Biochemist: The target is FAD assembly factor SdhE from an Alphaproteobacteria bacterium.

Its sequence is: MTANDRPDLERRRKRLRYGSWHRGMREVDLVLGRFADAHLDGFGERELDQFERILAHGDPDLYAWICGRQPLPAELDNDVMELIMNFKFAVHGTENK

The starting minibinder is: SPSEEEVRELFESFARQAREAGMSEEEFQRSLAHLRRILAEQGLQMARALMRMVIRRARRAAQ

Computed backbone of the complex, before any changes:
């Protein structure tokens, strides 16, 4: 039995999902938006906290970290960021070979 | 596409580690459903990453 069904968490998931799709940089929208669609329903409060900390950063930094061009800052070395970096289709999903 | 053996290994490993971590039956079934969706939509590498996160979460809750 978990607390993951609380209405405040569901409202938070909807807000974060919307924000993930509406970043402004196309490559980042696709990564984070598709990631949110795939994962946020399974996130509890701890994971949503981690995701929100990630979303607080600007798109160019996020893209560089996700693509592995820059080492992660220590405050983003968390389980959710690991999932994002393994979200393979998001980084290259706009290319057709 | 992952082989039948790779898929079997993923779910057997998940079940074993979830049991060892003391995961509740409800959390196990929800996580299993999520893992199945991610395997189907994103492939084996992503499913393994999700499994690692879920198991780490369960281990932390047991401490």
């Amino acid at each position: 039995m978990t607390a993951n069904d609380r209405p405040d968490l569901e409202r938070r998931r909807k807000r974060l999902r919307y924000g993930s799709w509406h970043r402004g940089m196309r490559e980042v929208d696709l990564v984070l938006g598709r990631f949110a669609d795939a994962h946020l329903d399974g996130f509890g409060e701890r994971e949503l906290d981690q995701f929100e900390r990630i979303l607080a950063h600007g798109d160019p930094d996020l893209y560089a970290w996700i693509c592995g061009r820059q080492p992660l800052p220590a405050e983003l070395d968390n389980d959710v960021m690991e999932l994002i970096m393994n979200f393979k289709f998001a980084v290259h999903g706009t290319e057709n070979k | 596409s992952p082989s039948e053996e790779e898929v079997r290994e993923l779910f057997e490993s998940f079940a074993r580690q979830a049991r060892e971590a003391g995961m509740s039956e409800e959390e196990f079934q929800r996580s299993l459903a999520h893992l199945r969706r991610i395997l189907a939509e994103q492939g084996l590498q992503m499913a393994r990453a999700l499994m690692r996160m879920v198991i780490r979460r369960a281990r932390r809750a047991a401490q």

Structural biologist: All structures here are modeled, so every effect on binding is a prediction rather than a measurement.

Biochemist: Is the binder swap H34Y predicted to bind worse than the starting design?

Structural biologist: No, far better, and it carries forward. On binder helix 2, H34 hydrogen-bonds to the backbone of target A38. Y34 instead bonds to both backbone and side chain of target H39 and rests against H39 and G42. Its longer, hydroxyl-tipped side chain probably fits this surface better, outweighing the contacts that binder A49 and R60 lose.

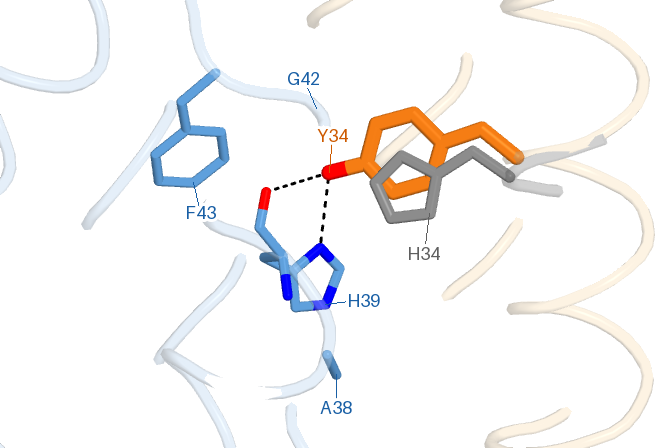
H34Y, with the old side chain in gray, the new in orange, and target A38, H39, G42 and F43 in blue. Here and below, any dashes link polar atoms that lie close in one sampled model; the description keeps to bonds found in a majority of the models.

Biochemist: Does M46G+A49W make that a better or worse predicted binder?

Structural biologist: A far worse one, with no reliable docking, so both swaps are dropped. On binder helix 3, M46 had nestled against target H39, L83, N86 and F87, while A49 only grazed the surface. Glycine may loosen the helix, or tryptophan may not fit.

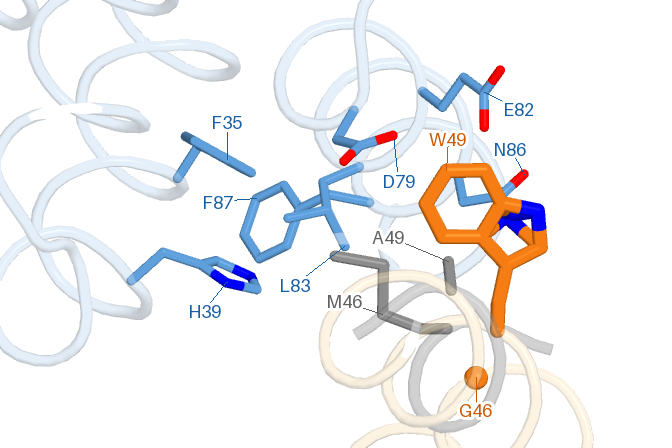
M46G+A49W beside target H39, E82, L83, N86 and F87.

Biochemist: Is R30D+Y34N expected to bind more strongly or weakly than the best design so far?

Structural biologist: Far more weakly. Binder R30 loses its hydrogen bond to target T2 and salt bridge to D5, N34 keeps none of tyrosine's contacts, and binder Q42 lets go of target K88. Either swap could be responsible, and neither stays.

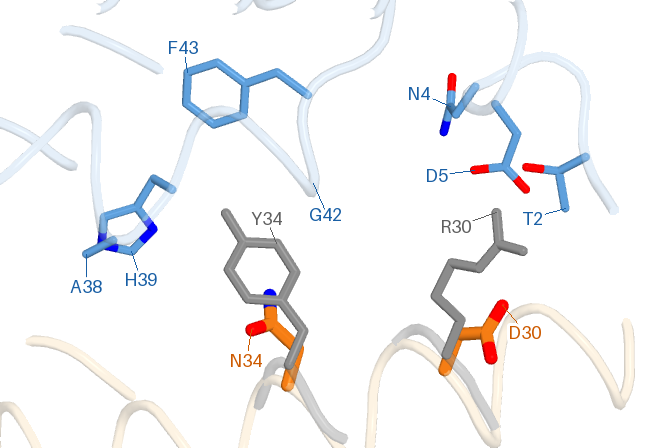
R30D+Y34N with target T2, D5, H39 and G42.

Biochemist: How would you tag Q17R+M51L: better, worse or tie?

Structural biologist: Better in the predictions, making it the best design so far. Neither binder position, 17 on helix 1 or 51 on helix 3, steadily touches the target before or after. Elsewhere, binder A49 replaces Q45 against target N86, and binder Q42 loses target K88. These contacts don't explain the gain.

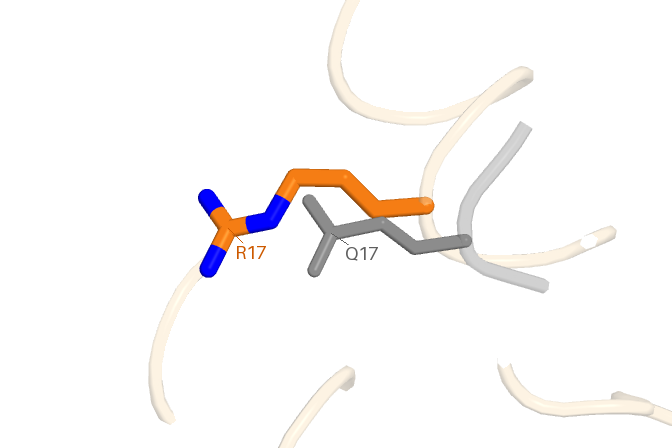
Q17R, with no target residue close enough to draw.

Biochemist: True or false: Q42N+R57Q should favor binding over the best design so far.

Structural biologist: False; predicted binding is far worse, with no dependable pose. Binder Q42 had leaned on target F87, while binder R57 bonded to the target's G42 backbone and paired with E47. Both replacements are shorter and one removes a charge, so lost reach or attraction may be the cause.

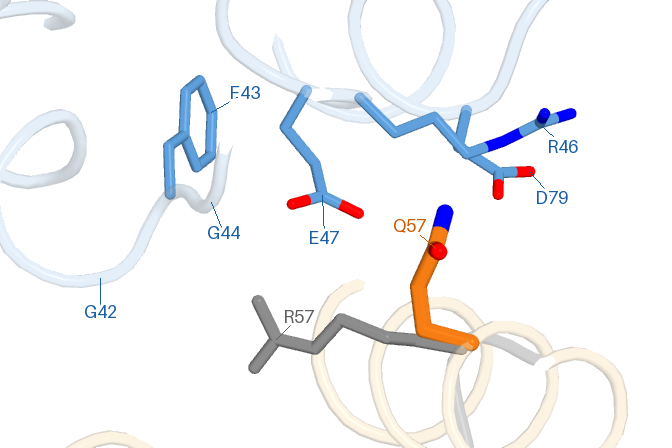
R57Q, with the variant laid onto the earlier design's pose, near target G42, R46 and E47.

Biochemist: Is S31A+Y34N worse at binding than the best design so far?

Structural biologist: Yes, far worse as modeled. Binder position 31 has no steady contact either way, and N34 again gives up target H39 and G42. Binder R56 also loses its salt bridge to target E82. Two poor rounds sharing Y34N suggest that the tyrosine matters.

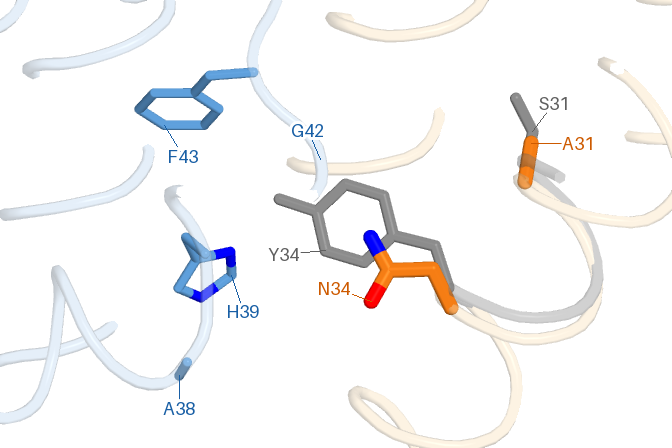
S31A+Y34N facing target A38, H39, G42 and F43.

Biochemist: Does R37K turn this into a better or worse binder?

Structural biologist: A far worse one, by prediction. Binder R37 hydrogen-bonds to the backbone of target A38, which lysine only brushes. The charge is unchanged, so arginine's reach and hydrogen-bonding geometry are probably what count.

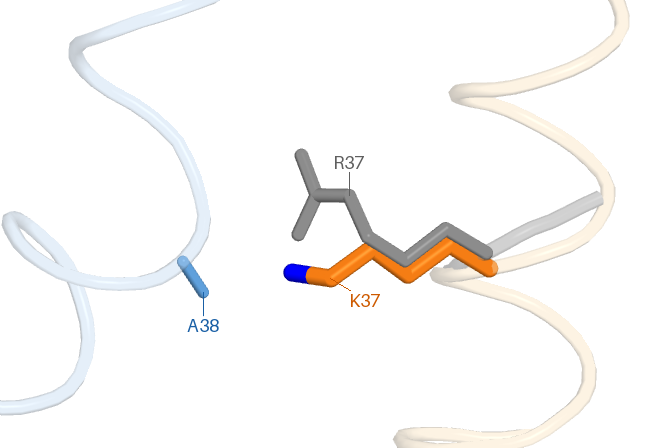
R37K next to target A38.

Biochemist: Is R30D+R60E a stronger or weaker binder than the best design so far?

Structural biologist: Neither; it is predicted to be about on par and isn't kept. Binder R60 pairs with target E47 and D79 but sits beside the positive R46, whereas E60 pairs with R46 itself. Binder D30 loses the bond to target T2, while helix 3 gains some packing. The trades may cancel.

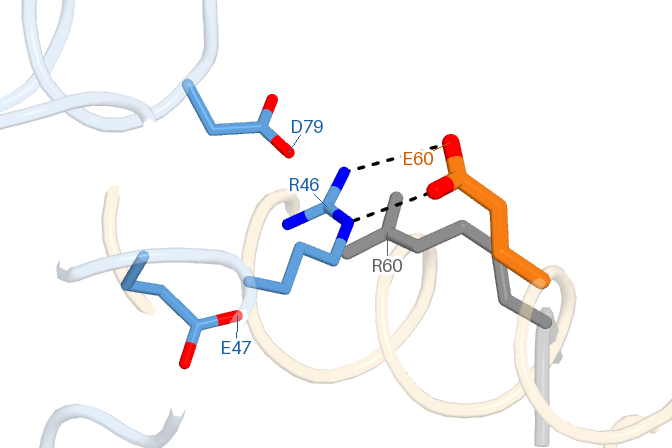
R60E among target R46, E47 and D79.

Biochemist: Better, worse or tie for R30L+R57L?

Structural biologist: Far worse in predicted binding, with no trustworthy placement. Leucine cannot reproduce binder R30's bond to target T2, or binder R57's to target G42 and E47. Since losing R30 was tolerated in the previous round, R57L is the likelier cause.

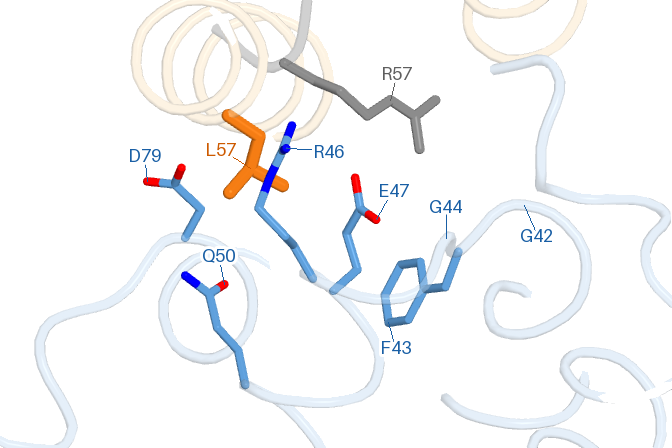
R57L near target G42, F43, R46 and E47.

Biochemist: True or false: A49M+R52Y would favor binding.

Structural biologist: False; it is expected to disfavor binding greatly, and the pose becomes uncertain. Binder A49 had sat against target N86, and binder R52 had paired with target E82. Methionine may crowd the first site, and tyrosine cannot supply the salt bridge.

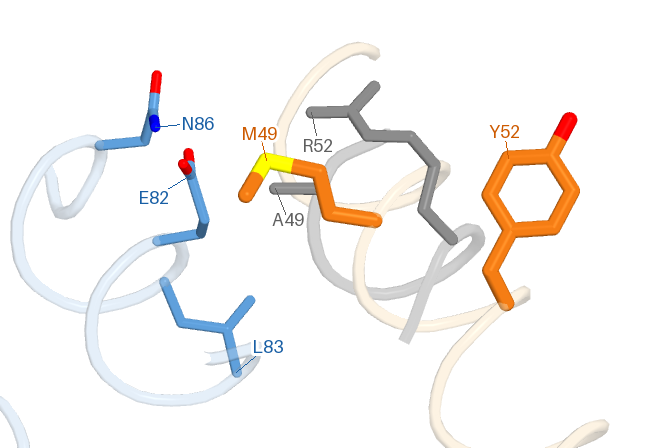
A49M+R52Y opposite target E82, L83 and N86.

Biochemist: Does R30E+M46A bind worse than the best design so far?

Structural biologist: No, it is predicted to bind better, and both swaps carry forward. The contacts hardly explain why: binder E30 trades the bond to target T2 for a place near the like-charged D5, and binder A46 gives up methionine's broad packing to skim target N86. Binder Q42 does gain a bond to the target's K88 backbone, so perhaps the helices settle differently.

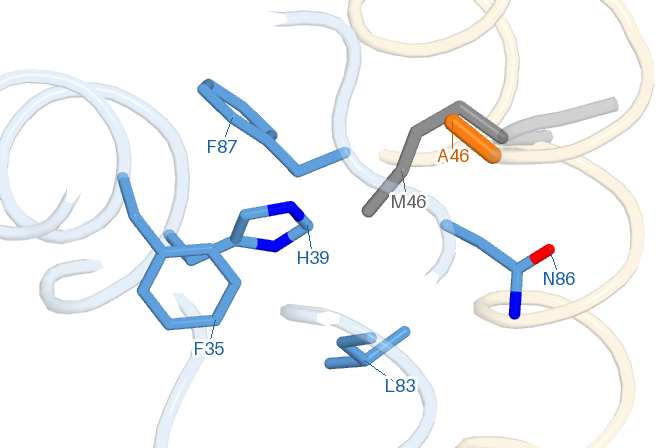
M46A beside target H39, L83, N86 and F87.

Biochemist: Does E30A+R56L make that design a better or worse binder?

Structural biologist: A worse one in the model. Binder A30 removes the like-charge encounter with target D5, but binder L56 forfeits salt bridges to target D79 and E82. Leaving that acidic patch without its arginine probably costs more than the relief is worth.

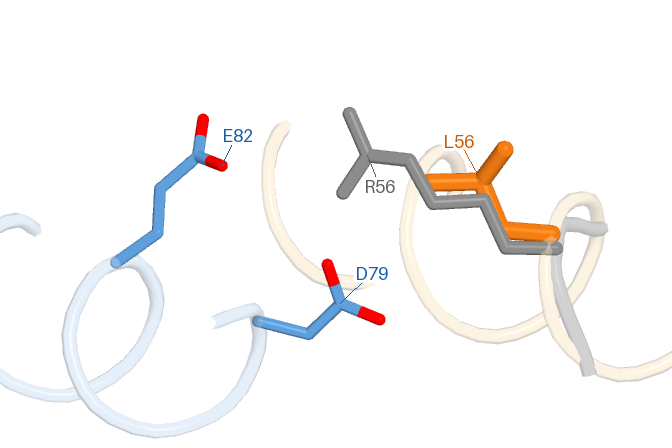
R56L with target D79 and E82.

Biochemist: Is R37A+M53V stronger or weaker than the best design so far?

Structural biologist: Far weaker, as computed, and it has no convincing pose. Alanine cannot make binder R37's bond to target A38. Binder M53 had lain across target E47, D79 and L83, which short, branched valine probably cannot span. Both losses may contribute.

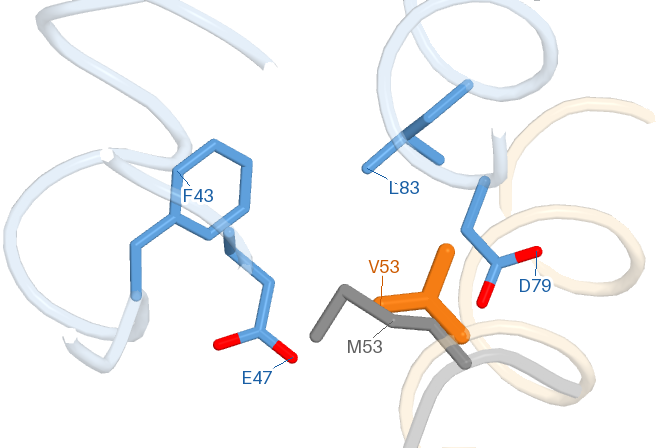
M53V near target F43, E47, D79 and L83.

Biochemist: Which tag fits E26Y+R60A: better, worse or tie?

Structural biologist: Worse, by prediction. Binder Y26 removes a negative charge near target D5 but loses contact with target M1. Binder A60 gives up target R46, E47 and D79. Unlike the glutamate tried earlier, alanine offers no substitute salt bridge, which may explain the decline.

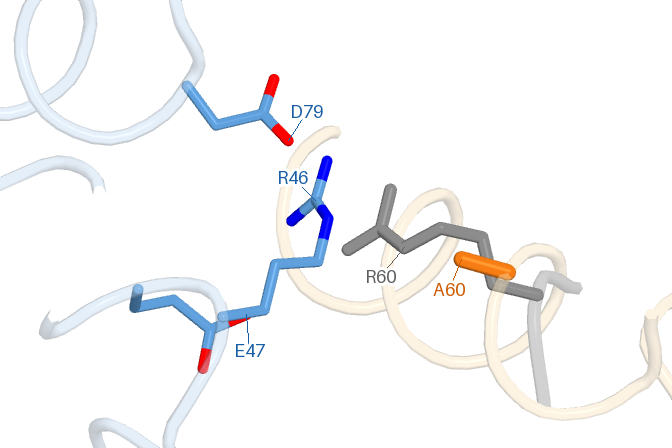
R60A facing target R46, E47 and D79.

Biochemist: True or false: Q42L+M53K would improve on the best design so far.

Structural biologist: False; modeled binding is far worse, and docking is unreliable. Binder Q42 had touched target F87 and K88 and hydrogen-bonded to the K88 backbone, which leucine's side chain cannot do. Lysine at binder position 53 may suit target L83 poorly, despite the acids nearby.

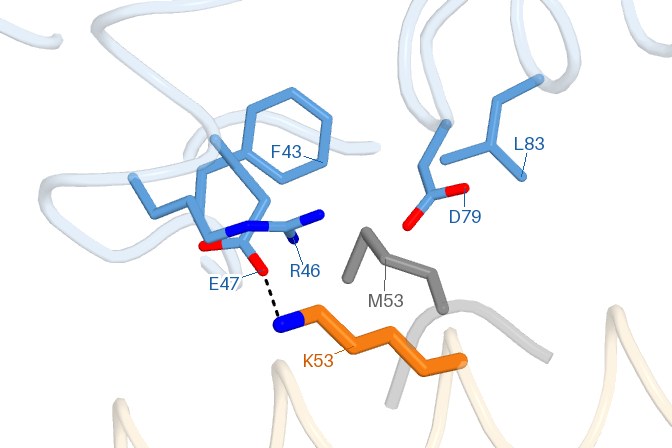
M53K among target F43, E47, D79 and L83.

Biochemist: Is I38Y+A49K worse at binding than the best design so far?

Structural biologist: Yes, far worse in the predictions, with no clear bound arrangement. Binder I38 and A49 had fitted against target H39 and N86, respectively. Both replacements are larger and might hold the surfaces apart.

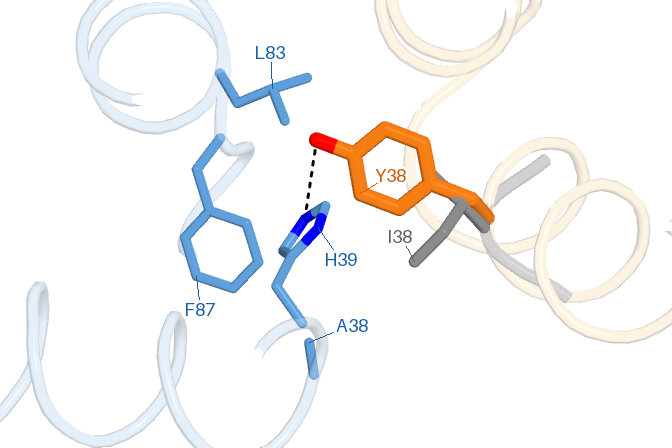
I38Y beside target A38, H39, L83 and F87.

Biochemist: Would A49N+M53R give a better or worse binder?

Structural biologist: A far worse predicted binder, which cannot be placed with confidence. Polar groups replace the binder's nonpolar contacts, at 49 with target N86 and at 53 with target E47, D79 and L83. That plausibly spoils the fit, though neither swap is isolated.

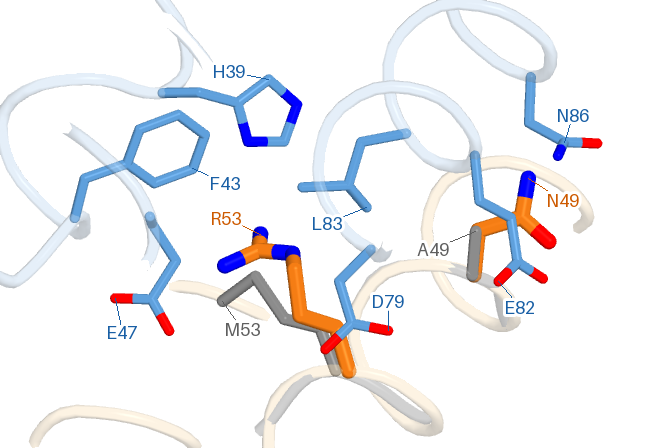
A49N+M53R, laid onto the earlier design's pose, with target E47, D79, L83 and N86.

Biochemist: Is I38H+R56M a stronger or weaker binder than the best design so far?

Structural biologist: It is expected to be far weaker, and its pose is unresolved. Histidine puts a polar ring where binder I38 met target H39, and methionine lacks the charge that binder R56 offered target D79 and E82. Either could hurt.

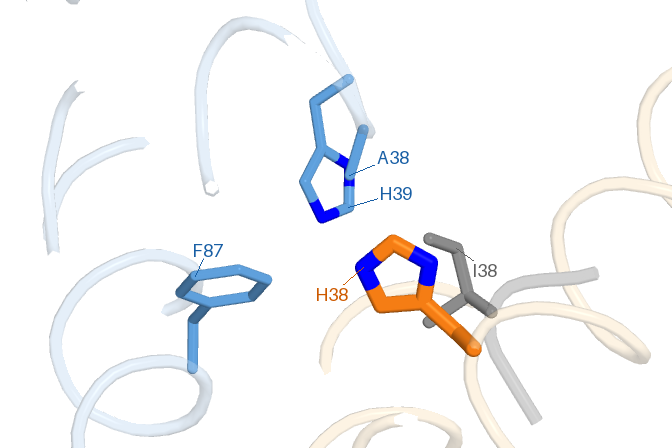
I38H next to target A38, H39 and F87.

Biochemist: How would you tag I38V+Q42H: better, worse or tie?

Structural biologist: Worse, by a large predicted margin. The shorter binder V38 scarcely reaches target H39. Binder H42 keeps target F87 and adds A38, but loses both packing and hydrogen bonding with K88. A new contact between binder A49 and target L83 apparently doesn't compensate.

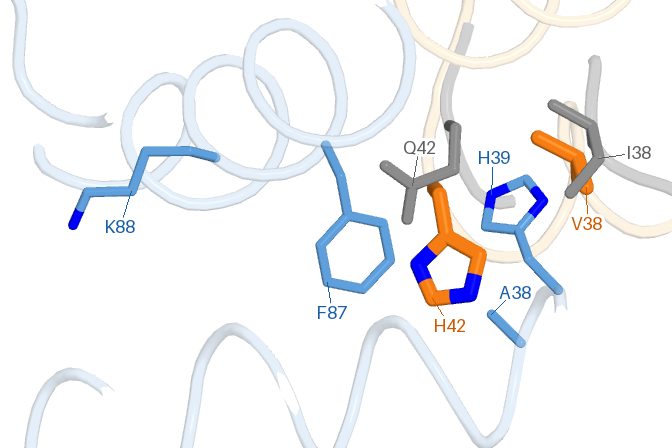
I38V+Q42H with target A38, H39, F87 and K88.

Biochemist: Which design is best overall?

Structural biologist: The one carrying Q17R+R30E+H34Y+M46A+M51L. It is predicted to bind far better than the start, with a confidently modeled interface.

Its sequence is: SPSEEEVRELFESFARRAREAGMSEEEFQESLAYLRRILAEQGLQAARALLRMVIRRARRAAQ

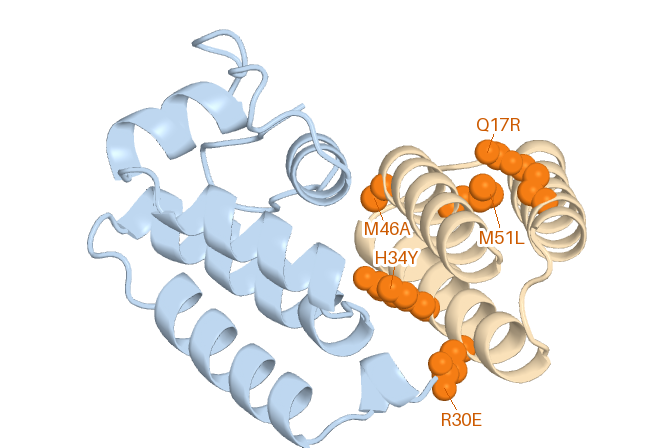
The final complex, with the target pale blue, the binder pale orange, and side chains that differ from the start as orange spheres.

Biochemist: What does this target want from a binder?

Structural biologist: On binder helix 2, the predictions favor tyrosine at 34 against target H39 and G42, and arginine at 37 reaching the target's A38 backbone. Single swaps support both, while everything else rests on paired swaps and is less certain. Binder I38 appears to suit target H39, and binder Q42 suits target F87 and K88.

On binder helix 3, they favor alanines at 46 and 49 near target N86, and a flexible, nonpolar methionine at 53 against target L83. Binder arginines at 52, 56 and 57 complement the target's acidic E82, D79 and E47, while binder position 60 seems to accept either charge if it forms a salt bridge. The predictions argue against shortening binder residues 34, 37 or 38, adding bulk at 49, putting a positive charge at 53, or neutralizing the arginines that face the acidic patch.